Shaping a minibinder for the carrier domain of gramicidin S synthase 1

One serine marks out this site: in the carrier domain of gramicidin S synthase 1 from Brevibacillus brevis, it normally bears the phosphopantetheine arm that holds the substrate. Our binder is a helical protein of 92 residues. Every structure and binding effect described here is inferred by computation, and none has been observed in an experiment.

Target sequence: APRNEIEETLVTIWQDVLGIEKIGIKDNFYALGGDSIKAIQVAARLHSYQLKLETKDLLKYPTIDQLVHYIKDSK

Starting binder: SREDEEAEVAFGRMLVRDLMRIWRRLGPRGPEVFRPDPRYINELMLGLFRRFEVLMEEYQRTNPPGEDPADIRENLRDVRVLRRALERWLAQ

Here is the predicted structure of the unmutated complex.
């Protein structure tokens, strides 16, 4: 399947913030060891890629595939 | 919306808990540890704490006097400590 630039960015950010090499797009951020501090770091890094995500959105959409869908829909 | 407020409250409770735990260990240097941009991250946290404080104060106003849930009082005390510390740090 074609690669999604937003998906690739989220995978990279989650790998770095969580310290995990294998990240599946259906893995739950908090089940992988995420917390509110790490969620803020994710949001801050996405901001540097000019992608807007509020930290509360990571509670509502805790997987990469949900976040990608949400980000694309909320232009 | 109601869903957005619920998410804001849930996240705020997590953030207060998590940051209080970290800052007890780190003391006044707590705001300095976040990378790559501690000012930006602390500004994000300040905004979240201000919003959380407003929501908790609204909850407090809708309860009979002296009958607040203990967790609301604890959350308000803690978020105010964190907010004031962040305001001082960012003012530097």
């Amino acid at each position: 399947a074609p690669r999604n630039e937003i998906e690739e960015t989220l995978v990279t950010i989650w790998q770095d913030v969580l310290g995990i090499e294998k990240i599946g797009i259906k893995d739950n951020f908090y089940a992988l060891g995420g917390d509110s501090i790490k969620a803020i770091q994710v949001a801050a890094r996405l901001h540097s890629y000019q992608l807007k995500l509020e930290t509360k959105d990571l509670l509502k959409y805790p997987t990469i595939d949900q976040l990608v869908h949400y980000i694309k829909d909320s232009k | 919306s109601r869903e957005d407020e619920e998410a804001e409250v849930a996240f705020g409770r997590m953030l207060v808990r998590d940051l209080m735990r970290i800052w007890r260990r780190l003391g006044p240097r707590g705001p300095e540890v976040f990378r790559p941009d501690p000012r930006y991250i602390n500004e994000l946290m300040l905004g979240l704490f201000r919003r959380f404080e407003v929501l908790m104060e609204e909850y407090q106003r809708t309860n009979p006097p002296g009958e607040d849930p203990a967790d609301i009082r604890e959350n308000l005390r803690d978020v105010r400590v964190l907010r004031r510390a962040l305001e001082r740090w960012l003012a530097q």

The serine is the target's S36, and the site around it is mostly helical. The binder faces it mainly with helices 1 and 3. Each variant is made from the best design so far and compared with it.

1. Does L15T make the binder hold the target better? No, predicted binding is far worse. The binder's L15, in helix 1, rests against the target's S36 and I40, and with threonine there the model finds no reliable placement for the binder. Threonine is shorter, more polar and less at home in a helix, so it probably cannot cover I40 as leucine does.

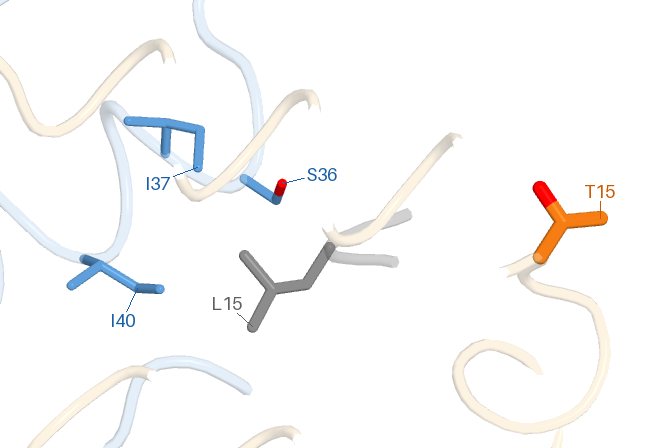
The binder's L15T, laid onto the earlier pose, by the target's S36, I37 and I40, with the old side chain gray, the new one orange and target residues blue. Dashes in these pictures mark polar contacts in a single prediction; the description keeps to bonds found in a majority of the models.

2. Should you expect L15F to leave binding intact, or change it? Expect a large change for the worse. Leucine's contacts with the target's S36 and I40 again give way to an uncertain pose. Phenylalanine is amply hydrophobic, so greasiness alone seems insufficient: a broad, rigid ring may not fit where leucine does.

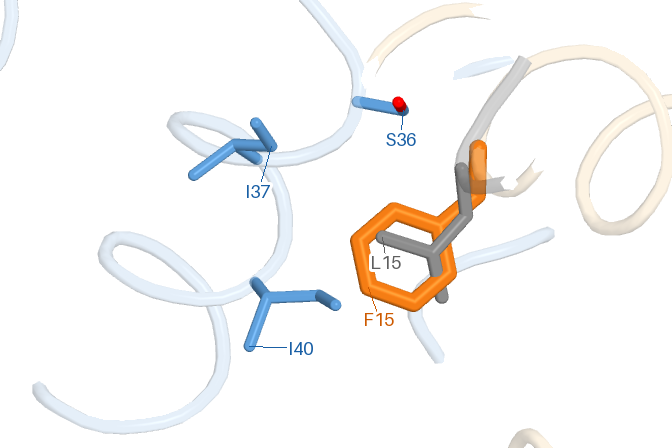
The binder's L15F beside the target's S36, I37 and I40.

3. Should you prioritize F11H when choosing which binders to make? No, predicted binding falls. The binder's F11, in helix 1, lies among the target's S36, A39, I40, T55 and L59, and the histidine variant has no dependable docking position. Histidine keeps a ring, but a smaller one whose polar nitrogens are probably poorly served by this largely nonpolar patch.

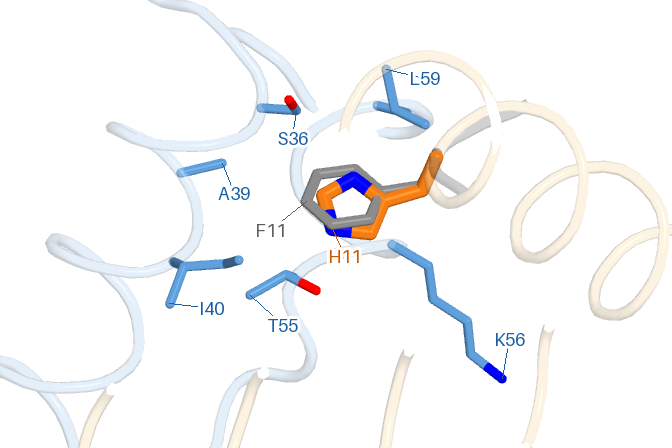
The binder's F11H among the target's S36, A39, I40, T55, K56 and L59.

4. Does D37Y/L44Q improve binding? Yes, computed binding goes up. The binder's loop residue D37 has no lasting contact, whereas tyrosine lies against the target's I37. In helix 3, the binder's L44 leans on the target's A44, while glutamine only grazes A44 and I40. The binder's I41 also gains the target's Q41. In exchange, the binder's F11 loses the target's L59, its I22 loosens from I37, and its M14 loses a backbone hydrogen bond to S36. Covering a hydrophobic side chain with a ring is a plausible benefit, but neither swap is tested alone. Both carry forward.

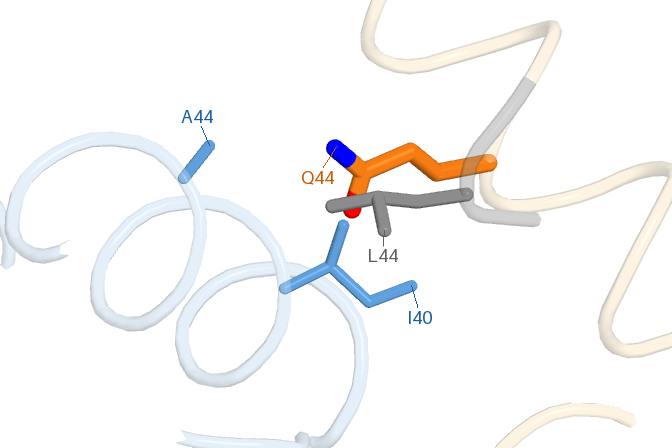
The binder's L44Q next to the target's I40 and A44.

5. Would you expect binding to survive A7I/A10M/D18Y/L19Q unchanged? No, it is predicted to fall sharply. In helix 1, the binder's A7 sits against the target's K56 and K60, A10 brushes L59, D18 hydrogen bonds to S36 and its backbone, and L19 rests on I37. The variant cannot be placed with any certainty. Removing D18 might relieve repulsion from the target's D35, but it sacrifices the aspartate's hydrogen bonds. Crowding from the enlarged alanines or a polar residue at 19 could equally be responsible.

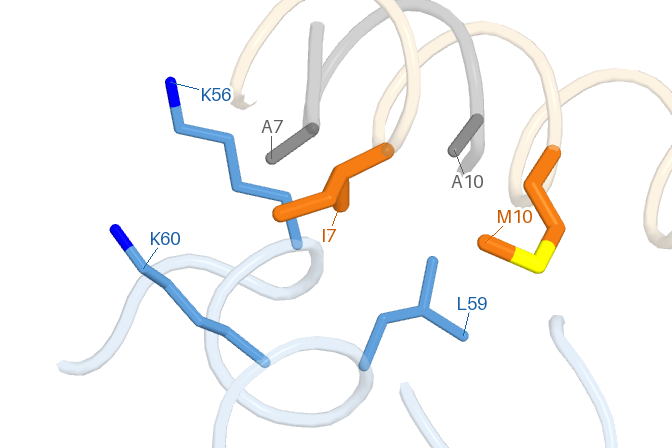
The binder's A7I and A10M near the target's K56, L59 and K60.

6. Is F11V/D18H/L19K/Y40I worth putting forward? No, modelled binding is far weaker, and no trustworthy pose emerges. The swaps shrink the binder's F11, replace its hydrogen bonding D18, put a charge where its L19 meets the target's I37, and remove the helix 3 ring that rests on the target's A44. Each could hurt, and their effects cannot be separated.

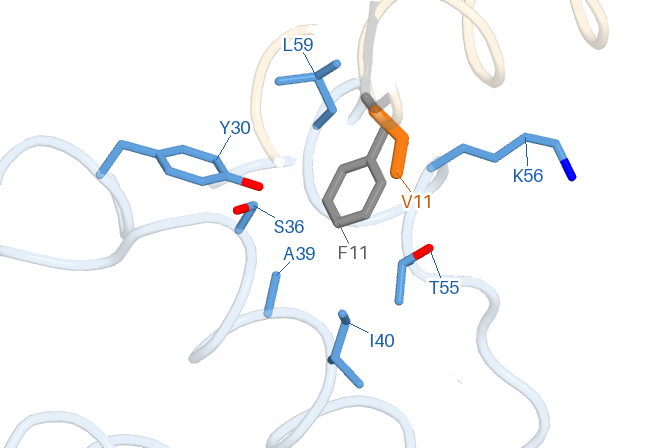
The binder's F11V, laid onto the earlier pose, with the target's Y30, S36, A39, I40, T55, K56 and L59.

7. Does L15Y give a better binder? No, the prediction is far worse. Where the binder's leucine meets the target's S36 and I40, tyrosine leaves the whole docking arrangement in doubt. With a smaller polar residue and two aromatic ones all faring badly, this position appears to need something close to leucine's size and shape.

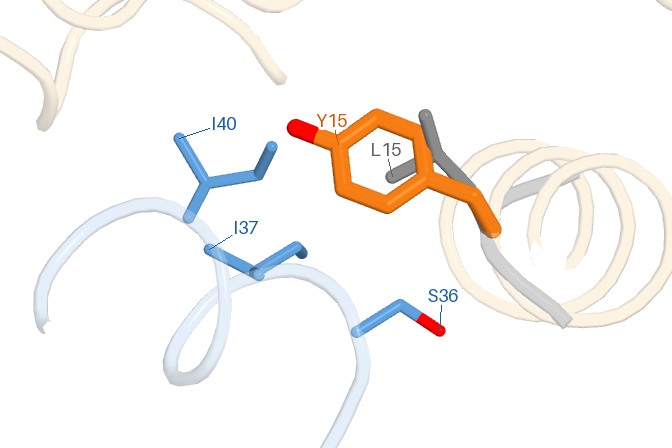
The binder's L15Y beside the target's S36, I37 and I40.

8. Should you expect A10G/L48I to preserve binding or alter it? Expect it to get much worse. The binder's A10 only skims the target's L59, and glycine gives up even that. In helix 3, the binder's L48 presses on the target's I40, whereas isoleucine merely grazes T55. Branching nearer the backbone may cost the reach to I40, and glycine may loosen helix 1, so either swap could matter.

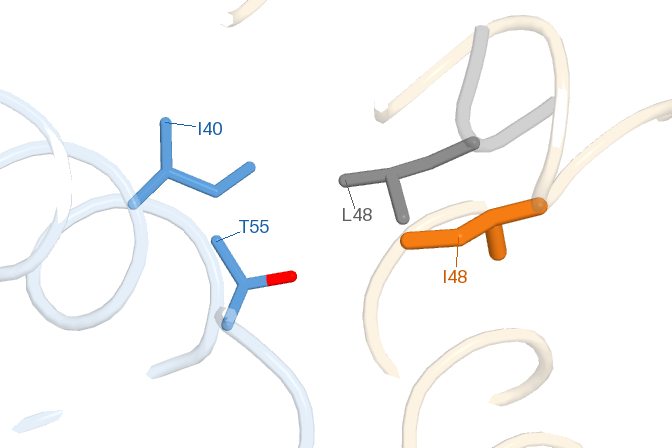
The binder's L48I near the target's I40 and T55.

9. Should D4A/F11I be high on your list? No, predicted binding drops steeply. The binder's D4, in helix 1, lies against the target's K56 and forms a salt bridge with K60; alanine does neither. Isoleucine at 11 touches the target's K56 and L59 in place of S36, A39, I40 and T55. The binder's A7 also loses the target's K60, its E8 loses K56, and its I41 trades Q41 for A44. New contacts from the binder's Q44 to the target's T55, and from M45 to I40, apparently cannot make up for the lost ring and charge pair, whose separate costs are unknown.

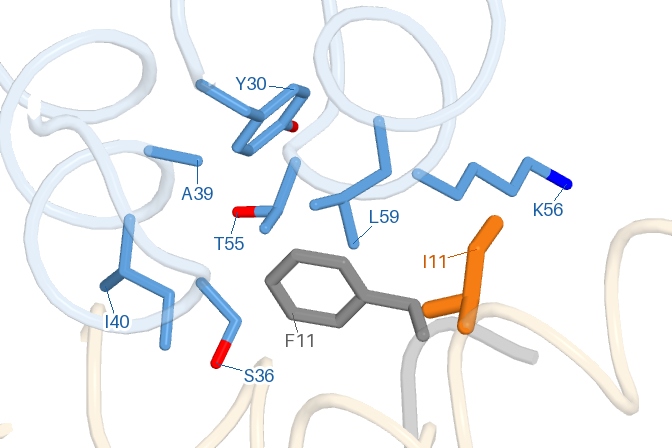
The binder's F11I with the target's Y30, S36, A39, I40, T55, K56 and L59.

10. Does Y40W strengthen binding? No, it is computed to weaken greatly. The binder's Y40 rests on the target's A44, while tryptophan lies against H47 instead. Across the interface, the binder's L15 loses the target's I40, its D4 loses K56, and its F11 picks up K56. These distant changes suggest that the larger ring shifts the whole binder.

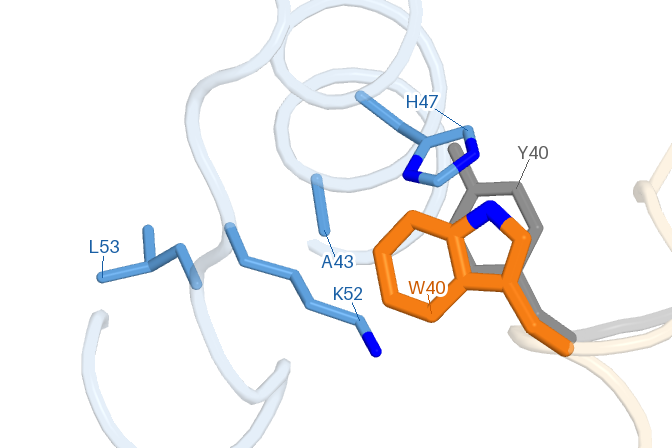
The binder's Y40W near the target's A43, H47, K52 and L53, with the old binder laid onto the new pose.

11. Would you expect I41L to leave binding as it is? No, expect a change for the worse. At this helix 3 position of the binder, isoleucine and leucine both touch the target's I40 and Q41, so the contacts do not explain the result. The different branching may simply fit less closely.

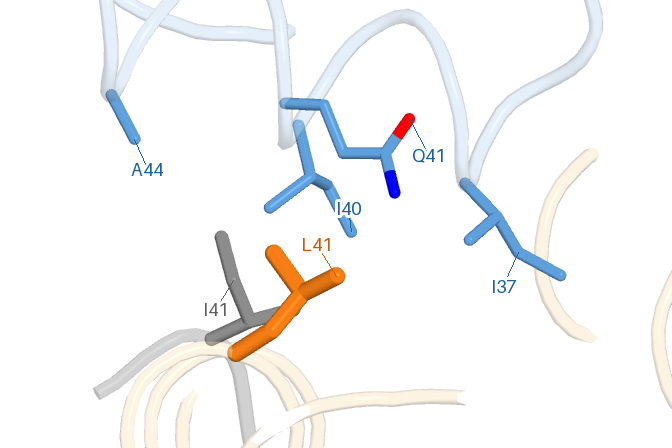
The binder's I41L beside the target's I37, I40, Q41 and A44.

12. Does L15F/L19P/Y37F/Y40L deserve priority? No, modelled binding is far poorer, with no convincing placement on the target. The binder's L15 normally meets the target's S36 and I40, its L19 and Y37 meet I37, and its Y40 meets A44. L15F is already very costly alone, and proline probably disrupts helix 1, so we learn little about the two tyrosine swaps.

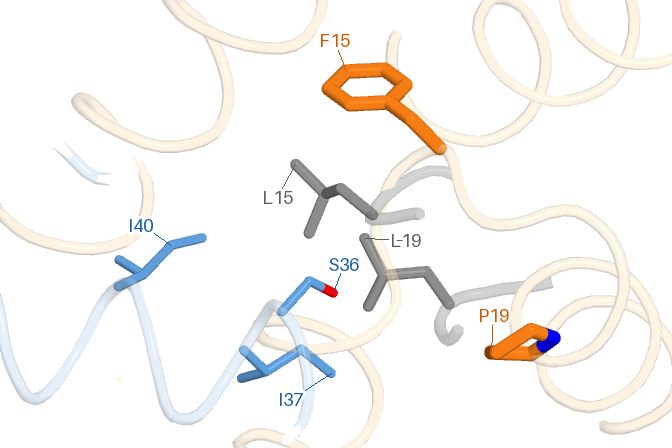
The binder's L15F and L19P, laid onto the earlier pose, by the target's S36, I37 and I40.

13. Does M14F/L48S help the binder? No, predicted binding is much worse. The binder's M14, in helix 1, lies against the target's Y30, S36 and L59; phenylalanine shows only a backbone hydrogen bond to S36. Serine at 48 loses leucine's contact with the target's I40. The binder's D18 also loses its bond to the backbone of the target's S36, although F11 gains K56 and M45 gains I40. Lost nonpolar packing is a likely cause, at either position or both.

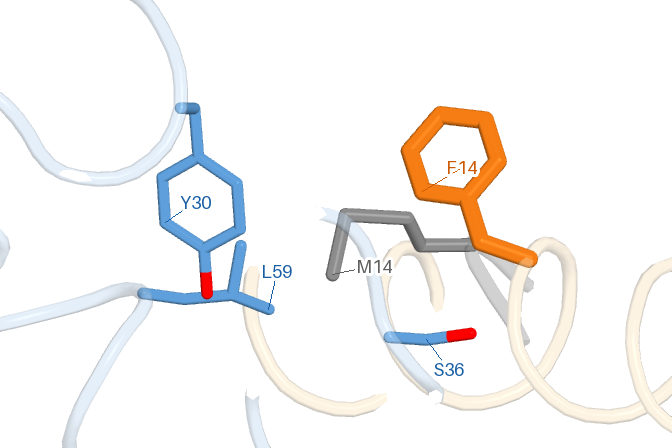
The binder's M14F near the target's Y30, S36 and L59.

14. Should you expect I22R to leave binding alone, or change it? Expect a change for the better. The binder's I22, in helix 1, hardly reaches the target's I37, while arginine forms a salt bridge with the target's loop residue D35. Little packing is given up, and a positive charge plausibly suits a spot where the binder's D18 lies close to that same acid. R22 carries forward.

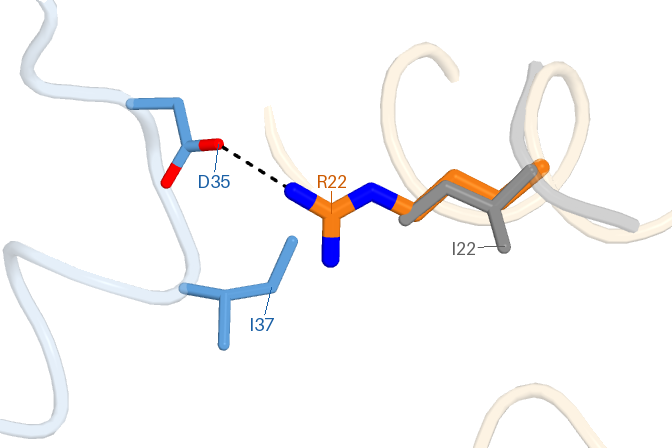
The binder's I22R beside the target's D35 and I37.

15. Should you prioritize R22L/F49L/Y59R/V81L? Yes, predicted binding rises. Leucine at 22 gives up the salt bridge with the target's D35 and only brushes I37, so that bridge is evidently dispensable here. The binder's positions 49 and 59 in helix 3, and 81 in helix 4, make no lasting target contact before or after. Yet the binder's M45 now rests on the target's I37 and I40, and its E8 no longer sits near the like-charged E54 of the target. The swaps may reseat the helices, though none can be credited individually. All four carry forward.

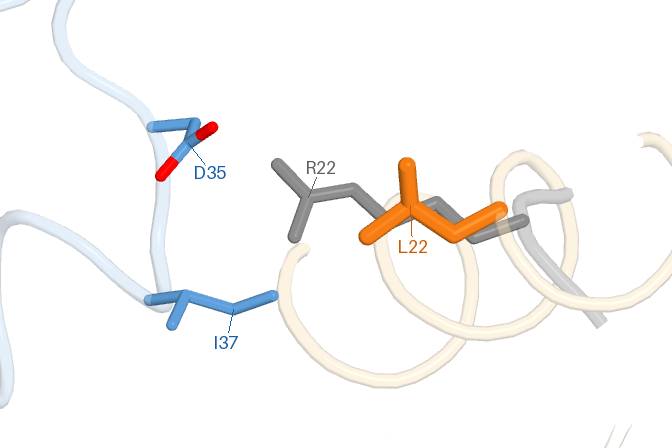
The binder's R22L beside the target's D35 and I37.

16. Does E3Y/I41V make binding stronger? No, the model expects it to weaken. The binder's E3, in helix 1, lightly touches the target's K60, and tyrosine loses both that contact and the complementary charge. Valine at 41 keeps the target's Q41 but no longer reaches I40. Since leucine also fares worse there, isoleucine's exact shape may matter, though E3Y could share the cost.

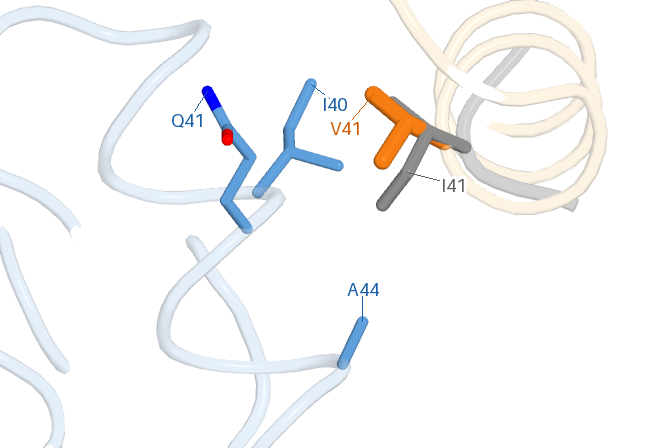
The binder's I41V near the target's I40, Q41 and A44.

The best design overall is variant 15. It differs from the start by I22L/D37Y/L44Q/F49L/Y59R/V81L and is predicted to bind far better, with a well-defined modelled interface.

Final binder: SREDEEAEVAFGRMLVRDLMRLWRRLGPRGPEVFRPYPRYINEQMLGLLRRFEVLMEERQRTNPPGEDPADIRENLRDVRLLRRALERWLAQ

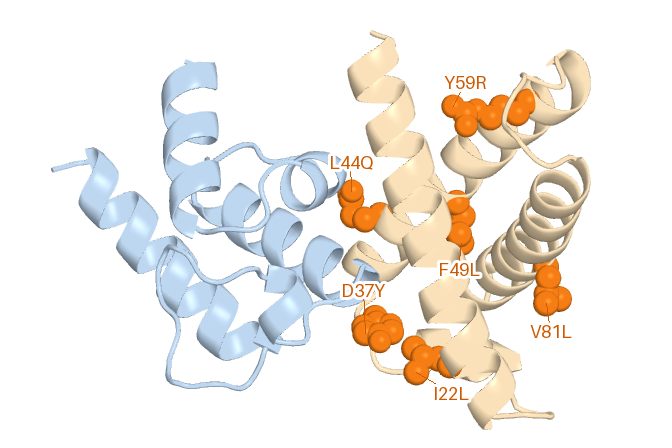
The whole final complex, with the target pale blue, the binder pale orange and side chains that differ from the start as orange spheres.

What does this target want? The predictions favor closely fitted nonpolar side chains around its S36, I37 and I40. The clearest preferences on the binder, drawn from single swaps, are leucine at 15, phenylalanine over histidine at 11, isoleucine over leucine at 41, and tyrosine over tryptophan at 40. The binder's M14, L19, Y37, M45 and L48 complete the packing, though none is tested alone.

The favored designs also keep the binder's D18 hydrogen bonded to the target's S36, and its D4 paired with the target's K60 beside a small A7. An arginine reaching the target's D35 is predicted to help but is optional. The predictions argue against threonine or aromatic rings at binder position 15 and, less certainly, against shortening the side chains that cover the target's I40 or putting glycine or proline into helix 1.